# Editing a minibinder against a bacterial DUF2185 domain-containing protein

The target is a bacterial DUF2185 domain-containing protein.

Target sequence: MADFDKHSHTPAFVCPHVFREERPVKLVSHADGDWQFLCGEIDHFEDGHVVGLAHLLERDPGLLVLADLATGWEAERDGVGATWRRLPCAPND

Starting binder: NNKKKRKVYFYERAKGGGEEYEFSMTITVNLDDFDEEEIEEIEEMIERLRSIFENMVRRYLRRR

Backbone model:
């Protein structure tokens, strides 16, 4: 929990829909030491962004519960306020 | 000076289910979020952005 603070400079990838605040974060991936915060859909091949994690936590403090999500894992939820379901990242084959 | 952003472009053509798809994405890195001591970590992440793009392509092809 302490690894995610509101001043975190951890870089994170954000899909265009999360960046523009058009959709909430519903899929978080921690893979290869990199964080991704995604809307959970597959239609986001436009503009992606890398921002500081603090930027996301300011908008959705509920993401703090994922501070202990280990690399190699991802988490999904049905919507803001719903319980996160954690699972290993799929192989990249 | 306002040059606090880096842009990286990716393109891929891939097949799934007998169809051919084209994928492209521009990823913008907001350097304003990071101090000078963090730039080396950002450069390492920039080198891994292709893997992030490829993972998004694979996720699309699995779920489409």
């Amino acid at each position: 929990m302490a690894d995610f603070d509101k001043h975190s400079h951890t870089p994170a990838f954000v899909c265009p829909h999360v960046f523009r605040e058009e959709r909430p974060v519903k899929l978080v991936s921690h893979a290869d030491g990199d964080w991704q915060f995604l809307c959970g859909e597959i239609d986001h091949f436009e503009d992606g962004h890398v921002v500081g994690l603090a930027h996301l936590l300011e908008r959705d403090p509920g993401l703090l519960v994922l501070a202990d999500l280990a690399t190699g894992w991802e988490a999904e939820r049905d919507g803001v306020g719903a319980t996160w379901r954690r699972l290993p990242c799929a192989p990249n084959d | 000076n306002n040059k606090k952003k880096r842009k990286v472009y990716f393109y891929e053509r891939a097949k799934g289910g007998g169809e051919e798809y084209e994928f492209s994405m521009t990823i913008t890195v907001n350097l304003d979020d990071f101090d000078e001591e963090e730039i080396e970590e950002i450069e390492e992440m920039i080198e891994r952005l292709r893997s992030i793009f490829e993972n998004m392509v694979r996720r699309y092809l699995r779920r489409r």

Every structure and binding effect here is a computer prediction, not a measurement.

## T28→I/M56→L

This mutant is predicted to improve binding over the starting design. On the binder's second strand, I28 keeps threonine's backbone hydrogen bonds to target G48 and V50 and adds contact with target D47 and H49. On the binder's helix, L56 still sits against target F13, H44 and F45, and also reaches L38. Both edits plausibly bury more nonpolar surface, though their shares cannot be separated. The mutant becomes the parent, the design on which further edits are made.

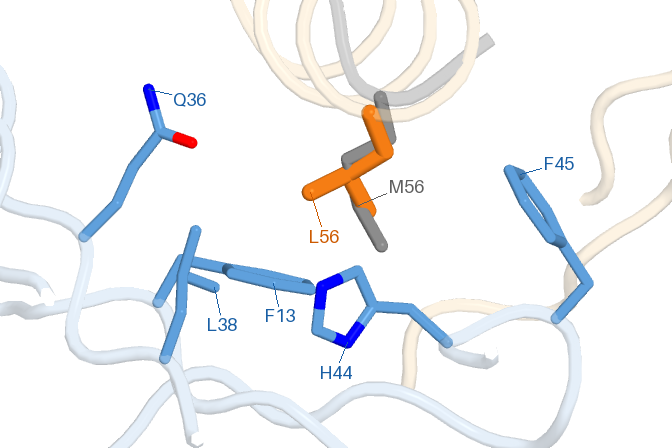
M56→L beside target F13, Q36, L38, H44 and F45, with the old side chain gray, the new one orange and target residues blue. Dashes in these pictures mark polar contacts in a single prediction; the text counts only contacts that most of the models share.

## E41→R/L49→I

Together these helix edits are predicted to impair binding severely. Binder E41 rests against target P11, a contact that arginine gives up, and I49 loses leucine's faint touch on target V50. The charge reversal may matter, as may putting a β-branched residue in the helix, but so little lost contact hardly explains so large an effect. The parent stays.

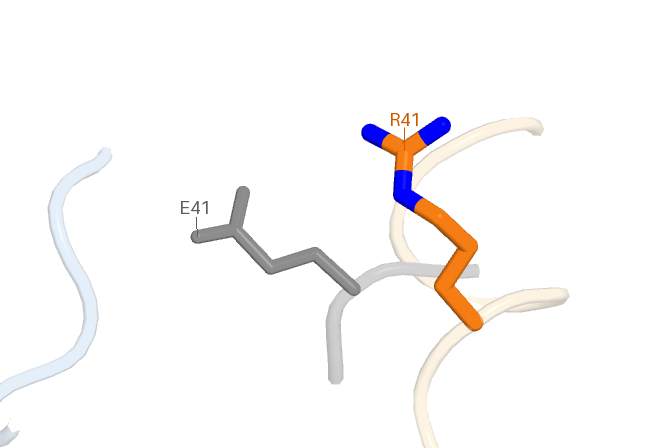
E41→R, with the old binder laid onto the new pose and no target residue near enough to draw.

## E41→D/L56→V

Shortening these two side chains is predicted to impair binding greatly. D41 no longer reaches target P11, and V56 keeps only target F45, letting go of F13, L38 and H44. Valine is probably too short to fill that largely nonpolar patch. Binder R59 finds hydrogen bonds to target S29 and Q36, but they do not rescue the mutant, and neither edit is kept.

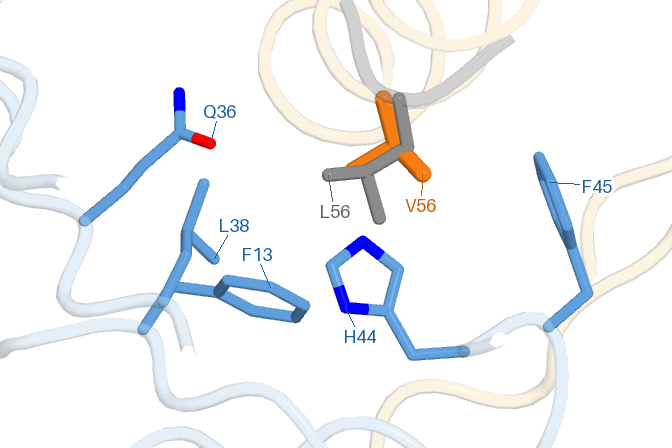
L56→V among target F13, Q36, L38, H44 and F45.

## F23→A/N55→H

Relative to the parent, this pair is predicted to impair binding sharply. Alanine removes the ring that the binder's strand lays against target F45. On the helix, H55 trades a glancing contact with target Q36 for an equally faint one with A90, while binder M25 and L56 both lose target H44. The missing aromatic contact is a likely cause, although histidine may contribute.

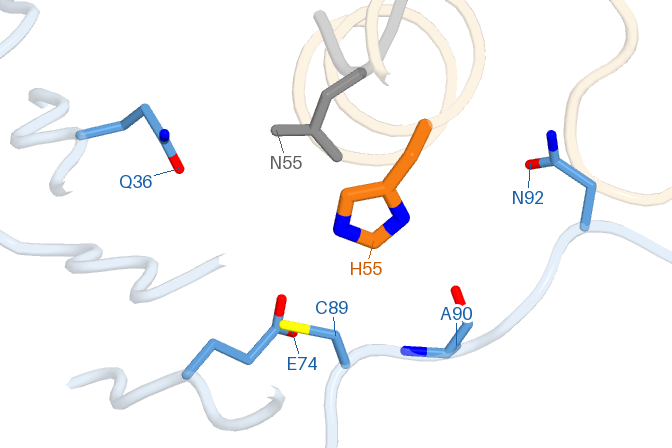
N55→H with target Q36, E74, C89, A90 and N92.

## I27→T/E38→A

These edits are predicted to impair binding. T27 keeps the strand's contact with target F13 and even adds G48 and H49, but it brings a hydroxyl to a spot that seems to suit hydrocarbon. A38 cannot make glutamate's hydrogen bond to target H9 and only grazes that residue. Touching more residues need not make up for poorer chemistry.

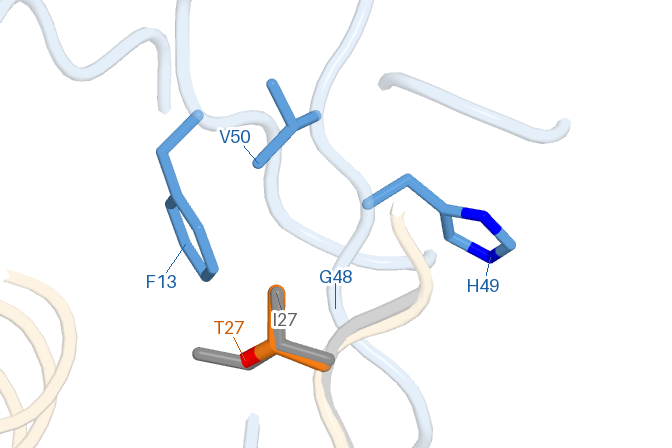
I27→T next to target F13, G48, H49 and V50.

## Y60→K/R63→M

Editing the end of the helix this way is predicted to impair binding strongly. K60 still meets target I42 and F45 and adds a hydrogen bond to the I42 backbone, yet a flexible chain probably covers them less well than a ring. M63 stays against target I42 but cannot reproduce arginine's salt bridge to target E76 or its hydrogen bond to the backbone of G40.

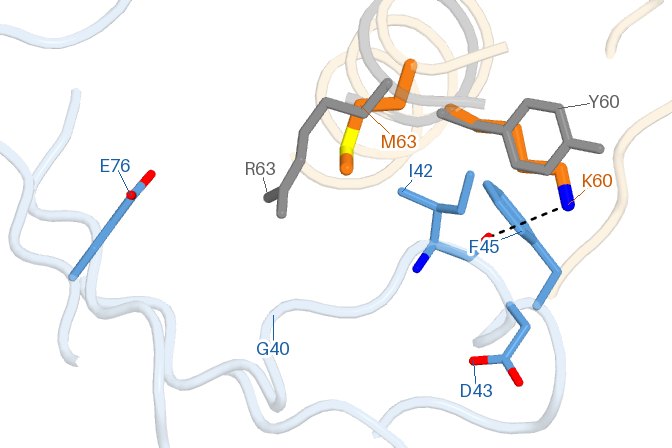
Y60→K/R63→M with target G40, I42, D43, F45 and E76.

## S24→I/E41→A

The combination is predicted to impair binding, and the contacts do not show why. I24 skims target F45 just as serine does, and A41 remains against target P11. The isoleucine may simply add nonpolar surface that the target does little to bury. The parent is unchanged.

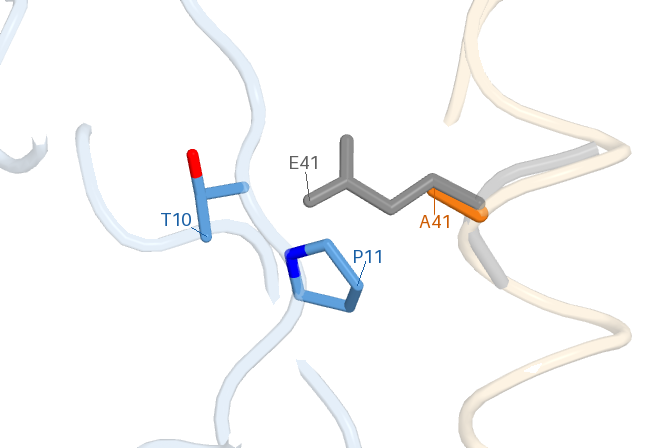
E41→A beside target T10 and P11.

## L56→T/R62→N

This mutant is predicted to impair binding by a wide margin. Where leucine fits among target F13, L38, H44 and F45, the smaller, more polar threonine merely brushes F45. N62 loses arginine's marginal contact with target A90 and P91. The whole binder shifts, with its E41 leaving target P11 and its M45 leaving target A12. Taken with the valine mutant, this suggests that short, β-branched side chains suit position 56 poorly.

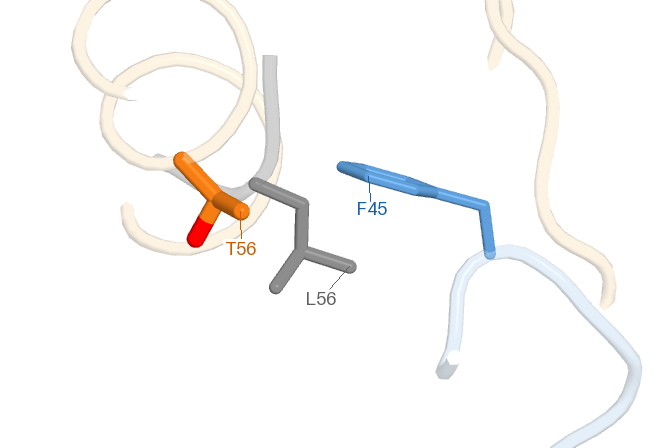
L56→T near target F45, with the old binder laid onto the new pose.

## V57→A/R63→Q

Making both edits is predicted to impair binding. A57 falls short of target F45, which valine helps to cover. Q63 holds none of arginine's contacts with target G40, I42 and E76, presumably because it is shorter and uncharged. Nearby, binder R58 lets go of target N92, so this end of the helix is less well attached in several places.

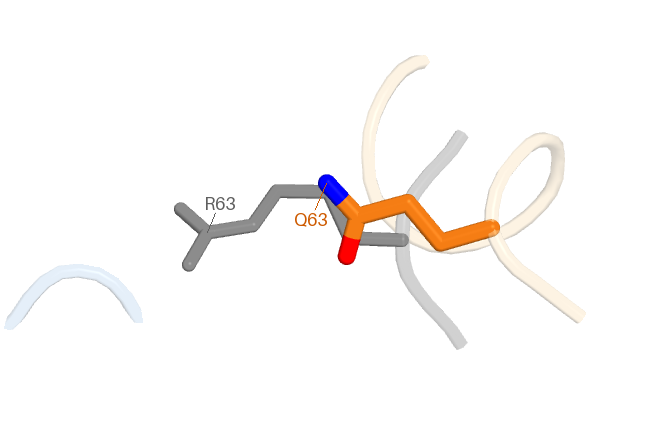
R63→Q, with the old binder superimposed on the new pose and no target residue within drawing distance.

## I28→T/E38→D

These two edits are predicted to impair binding heavily. T28 makes no lasting contact, losing even the backbone pairing with target G48 and V50, and D38 loses the hydrogen bond to target H9. Threonine pairs normally in the starting design, so it is not inherently incompatible with the strand. The shorter reach of aspartate, or the two edits together, may unsettle this part of the interface.

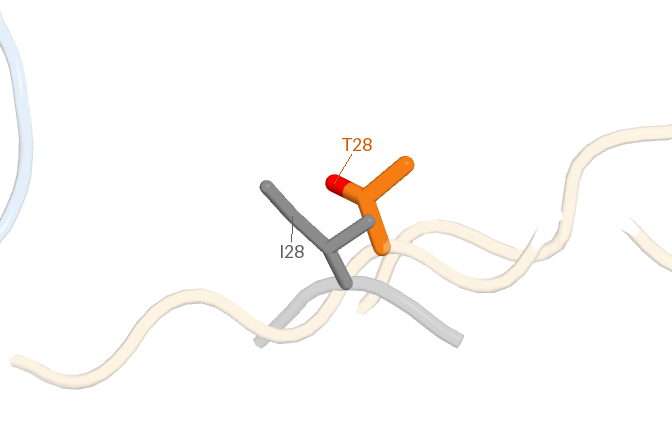
I28→T, with the old binder overlaid on the new pose and no target residue close enough to show.

## R48→K/R62→L

The pair is predicted to impair binding. K48 preserves the salt bridge to target D34 and adds a hydrogen bond to the backbone of target D32, while L62 loses only a light touch on target A90 and P91. The contacts leave this result unexplained, although arginine's broad guanidinium group may pair with aspartate better than lysine's amine does.

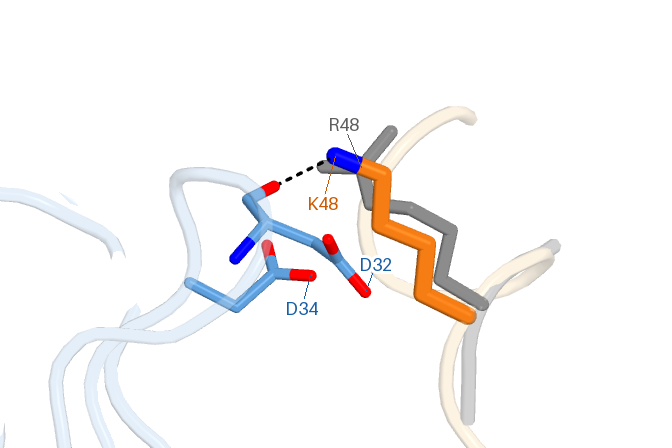
R48→K with target D32 and D34.

## I27→M/R58→Q

Against the parent, this mutant is predicted to impair binding substantially. M27 still meets target F13, though a flexible methionine may brace the strand less well than β-branched isoleucine. Q58 gives up arginine's hydrogen bond to target N92 and only hovers at the edge of N92 and D93. Binder L56 also loses target H44. Either edit could be responsible.

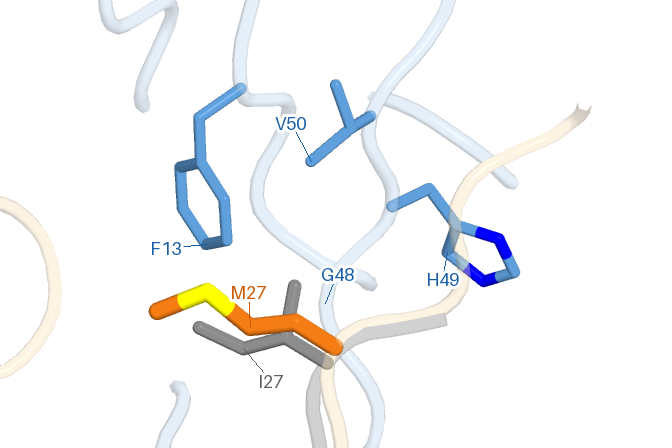
I27→M beside target F13, G48, H49 and V50.

## N30→S/N55→Q

Replacing these asparagines is predicted to improve binding. S30 restores a backbone hydrogen bond to target V50 that the starting design has but the parent lacks. Since that bond uses main-chain atoms, any help from serine probably comes through the way the strand sits. Q55, one methylene longer than asparagine, turns a faint contact with target Q36 into a hydrogen bond. Neither edit is tested alone, and both join I28 and L56 in the new parent.

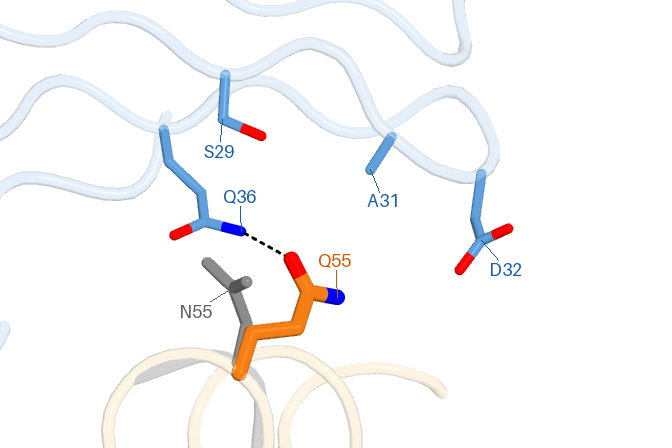
N55→Q with target S29, A31, D32 and Q36.

## M25→Q/R63→E

On the new parent, these edits are predicted to impair binding severely. Binder M25 lies among target F13, H44 and F45. Glutamine keeps F45 and hydrogen bonds to the H44 backbone but loses F13, as does binder I52. E63 abandons target G40 and I42, and its negative charge is probably unwelcome near target E76.

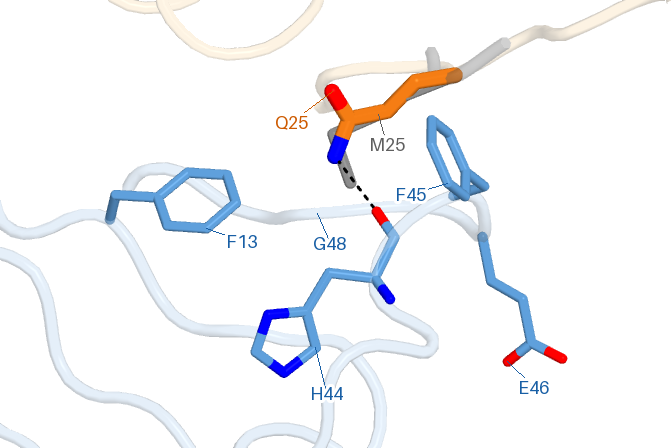
M25→Q among target F13, H44, F45, E46 and G48.

## M25→Q/I28→T

This pairing is predicted to impair binding greatly. Q25 again exchanges contact with target F13 for a hydrogen bond to the backbone of H44. T28 keeps the strand pairing this time but loses isoleucine's contacts with target D47 and H49, and binder Q55 loses its bond to target Q36. Both Q25 mutants fare badly, which suggests that a hydrogen bond is a poor substitute for nonpolar contact here, though neither isolates the edit.

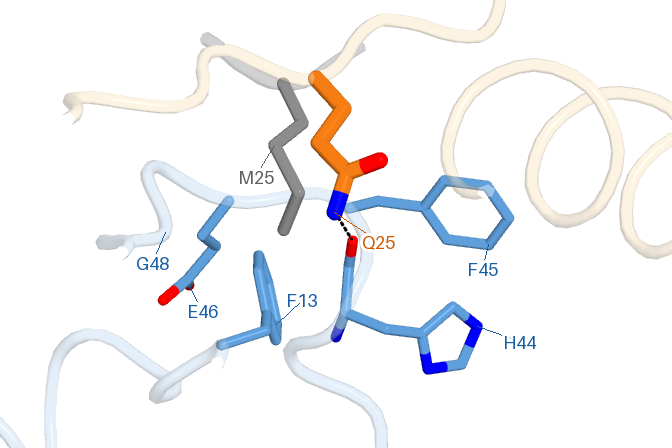
M25→Q in this mutant, with target F13, H44, F45, E46 and G48.

## F23→D/E41→R

The two edits are predicted to impair binding sharply. Aspartate replaces a ring with a small charged group and loses target F45, while R41 is left at the fringe of target P11. Binder T26 gains a backbone hydrogen bond to target E46, which is not enough to compensate. Both losses echo earlier mutants at these positions, and the parent stays.

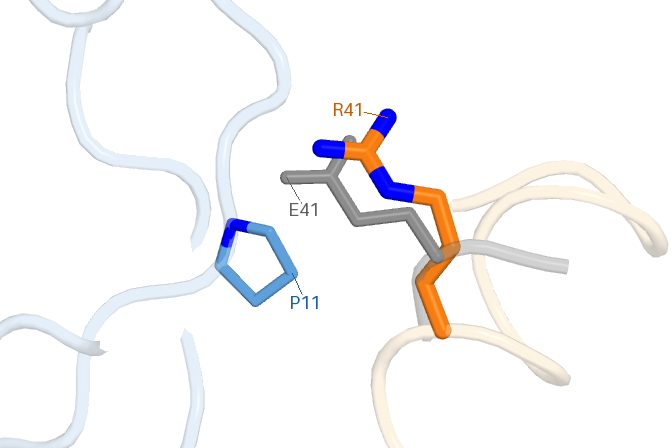
E41→R beside target P11.

## F23→L/I27→T

Combined, these strand edits are predicted to impair binding strongly. Locally little seems lost, since L23 still contacts target F45 and T27 meets target F13 and H49. On the helix, however, binder E41, M45 and R48 lose close contact with target P11, V50 and D34, respectively. Smaller strand side chains may alter how the helix is seated.

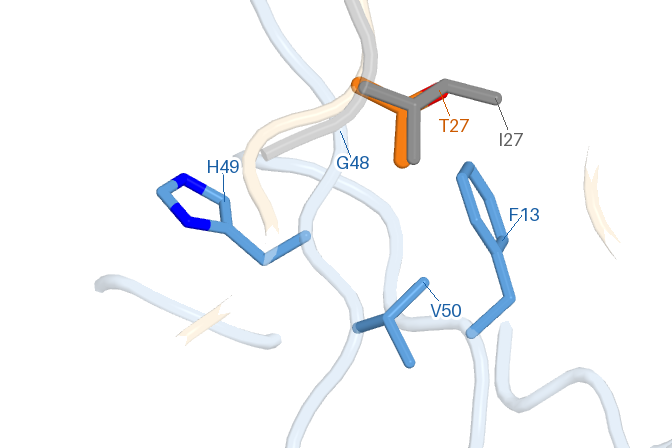
I27→T with target F13, G48, H49 and V50.

## Q55→H/R58→K

This mutant is predicted to impair binding. H55 maintains a hydrogen bond to target Q36, whereas K58 stays against target N92 without arginine's hydrogen bond. Binder L56 loses target H44, although R63 regains its salt bridge to target E76. The missing bond at position 58 is a plausible cause, but histidine may also fit less well than glutamine.

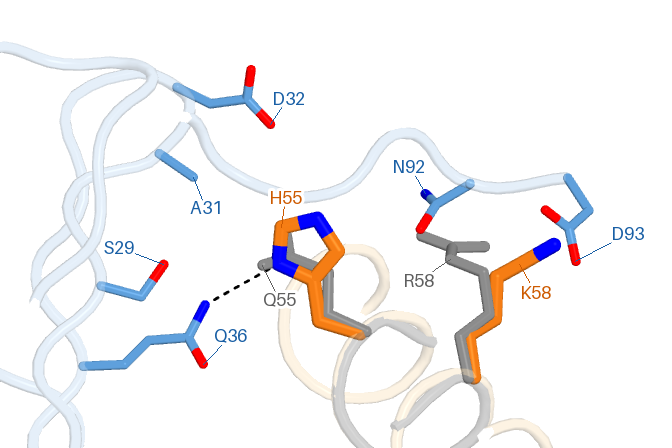
Q55→H/R58→K with target S29, A31, D32, Q36, N92 and D93.

## V29→A/R48→P

These edits are predicted to impair binding drastically. The mutant cannot be placed reliably on the target, so its contacts are unknown. In the parent, V29 rests on target V50 and R48 forms a salt bridge with target D34. Alanine would shrink the first contact, while proline would remove the charge and, lacking a backbone NH, probably distort the helix. Neither edit is kept.

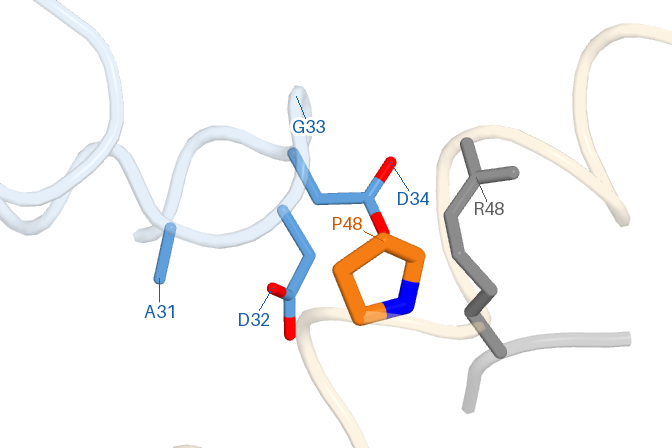
R48→P near target A31, D32, G33 and D34, with the mutant laid onto the parent's pose.

## The best design: T28→I/N30→S/N55→Q/M56→L

These four edits together are predicted to improve binding greatly over the starting design, and the resulting interface is modelled with confidence.

Final binder: NNKKKRKVYFYERAKGGGEEYEFSMTIIVSLDDFDEEEIEEIEEMIERLRSIFEQLVRRYLRRR

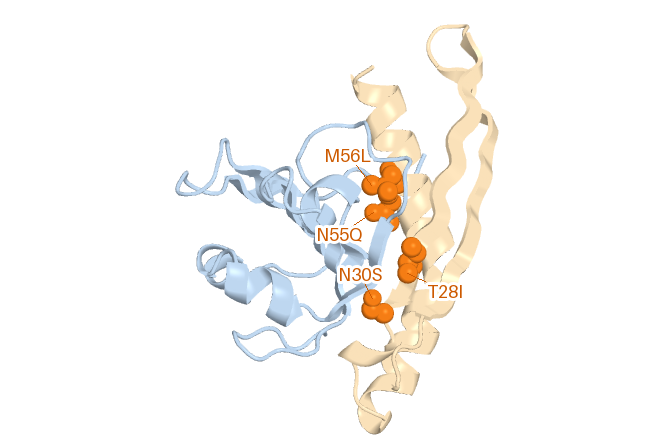
The final complex, with the target pale blue, the binder pale orange and the side chains that differ from the start as orange spheres.

## What this target wants from a binder

The predictions favor a binder strand whose backbone, at positions 26, 28 and 30, pairs with target G48 and V50, alongside nonpolar side chains that cover target F13 and F45. Because every mutant carries two edits, preferences at single positions are inferences. On the strand, they point to an aromatic ring at 23, methionine at 25, isoleucine at 27 and 28, valine at 29 and a small serine at 30. On the helix, they point to leucine at 56, valine at 57 and an aromatic residue at 60. Binder F34, I42, M45, I52 and F53 supply further nonpolar contact, but no mutant tests them.

Around that core, the predictions favor polar side chains long enough to reach their partners: binder E38 to target H9, E41 to target P11, Q55 to target Q36, and arginines at 48, 58 and 63 to target D34, N92 and the G40 backbone, respectively. They disfavor small or polar replacements in the core, shortened glutamates, lysine in place of R48 or R58, charge reversal at 41 or 63, and proline within the helix.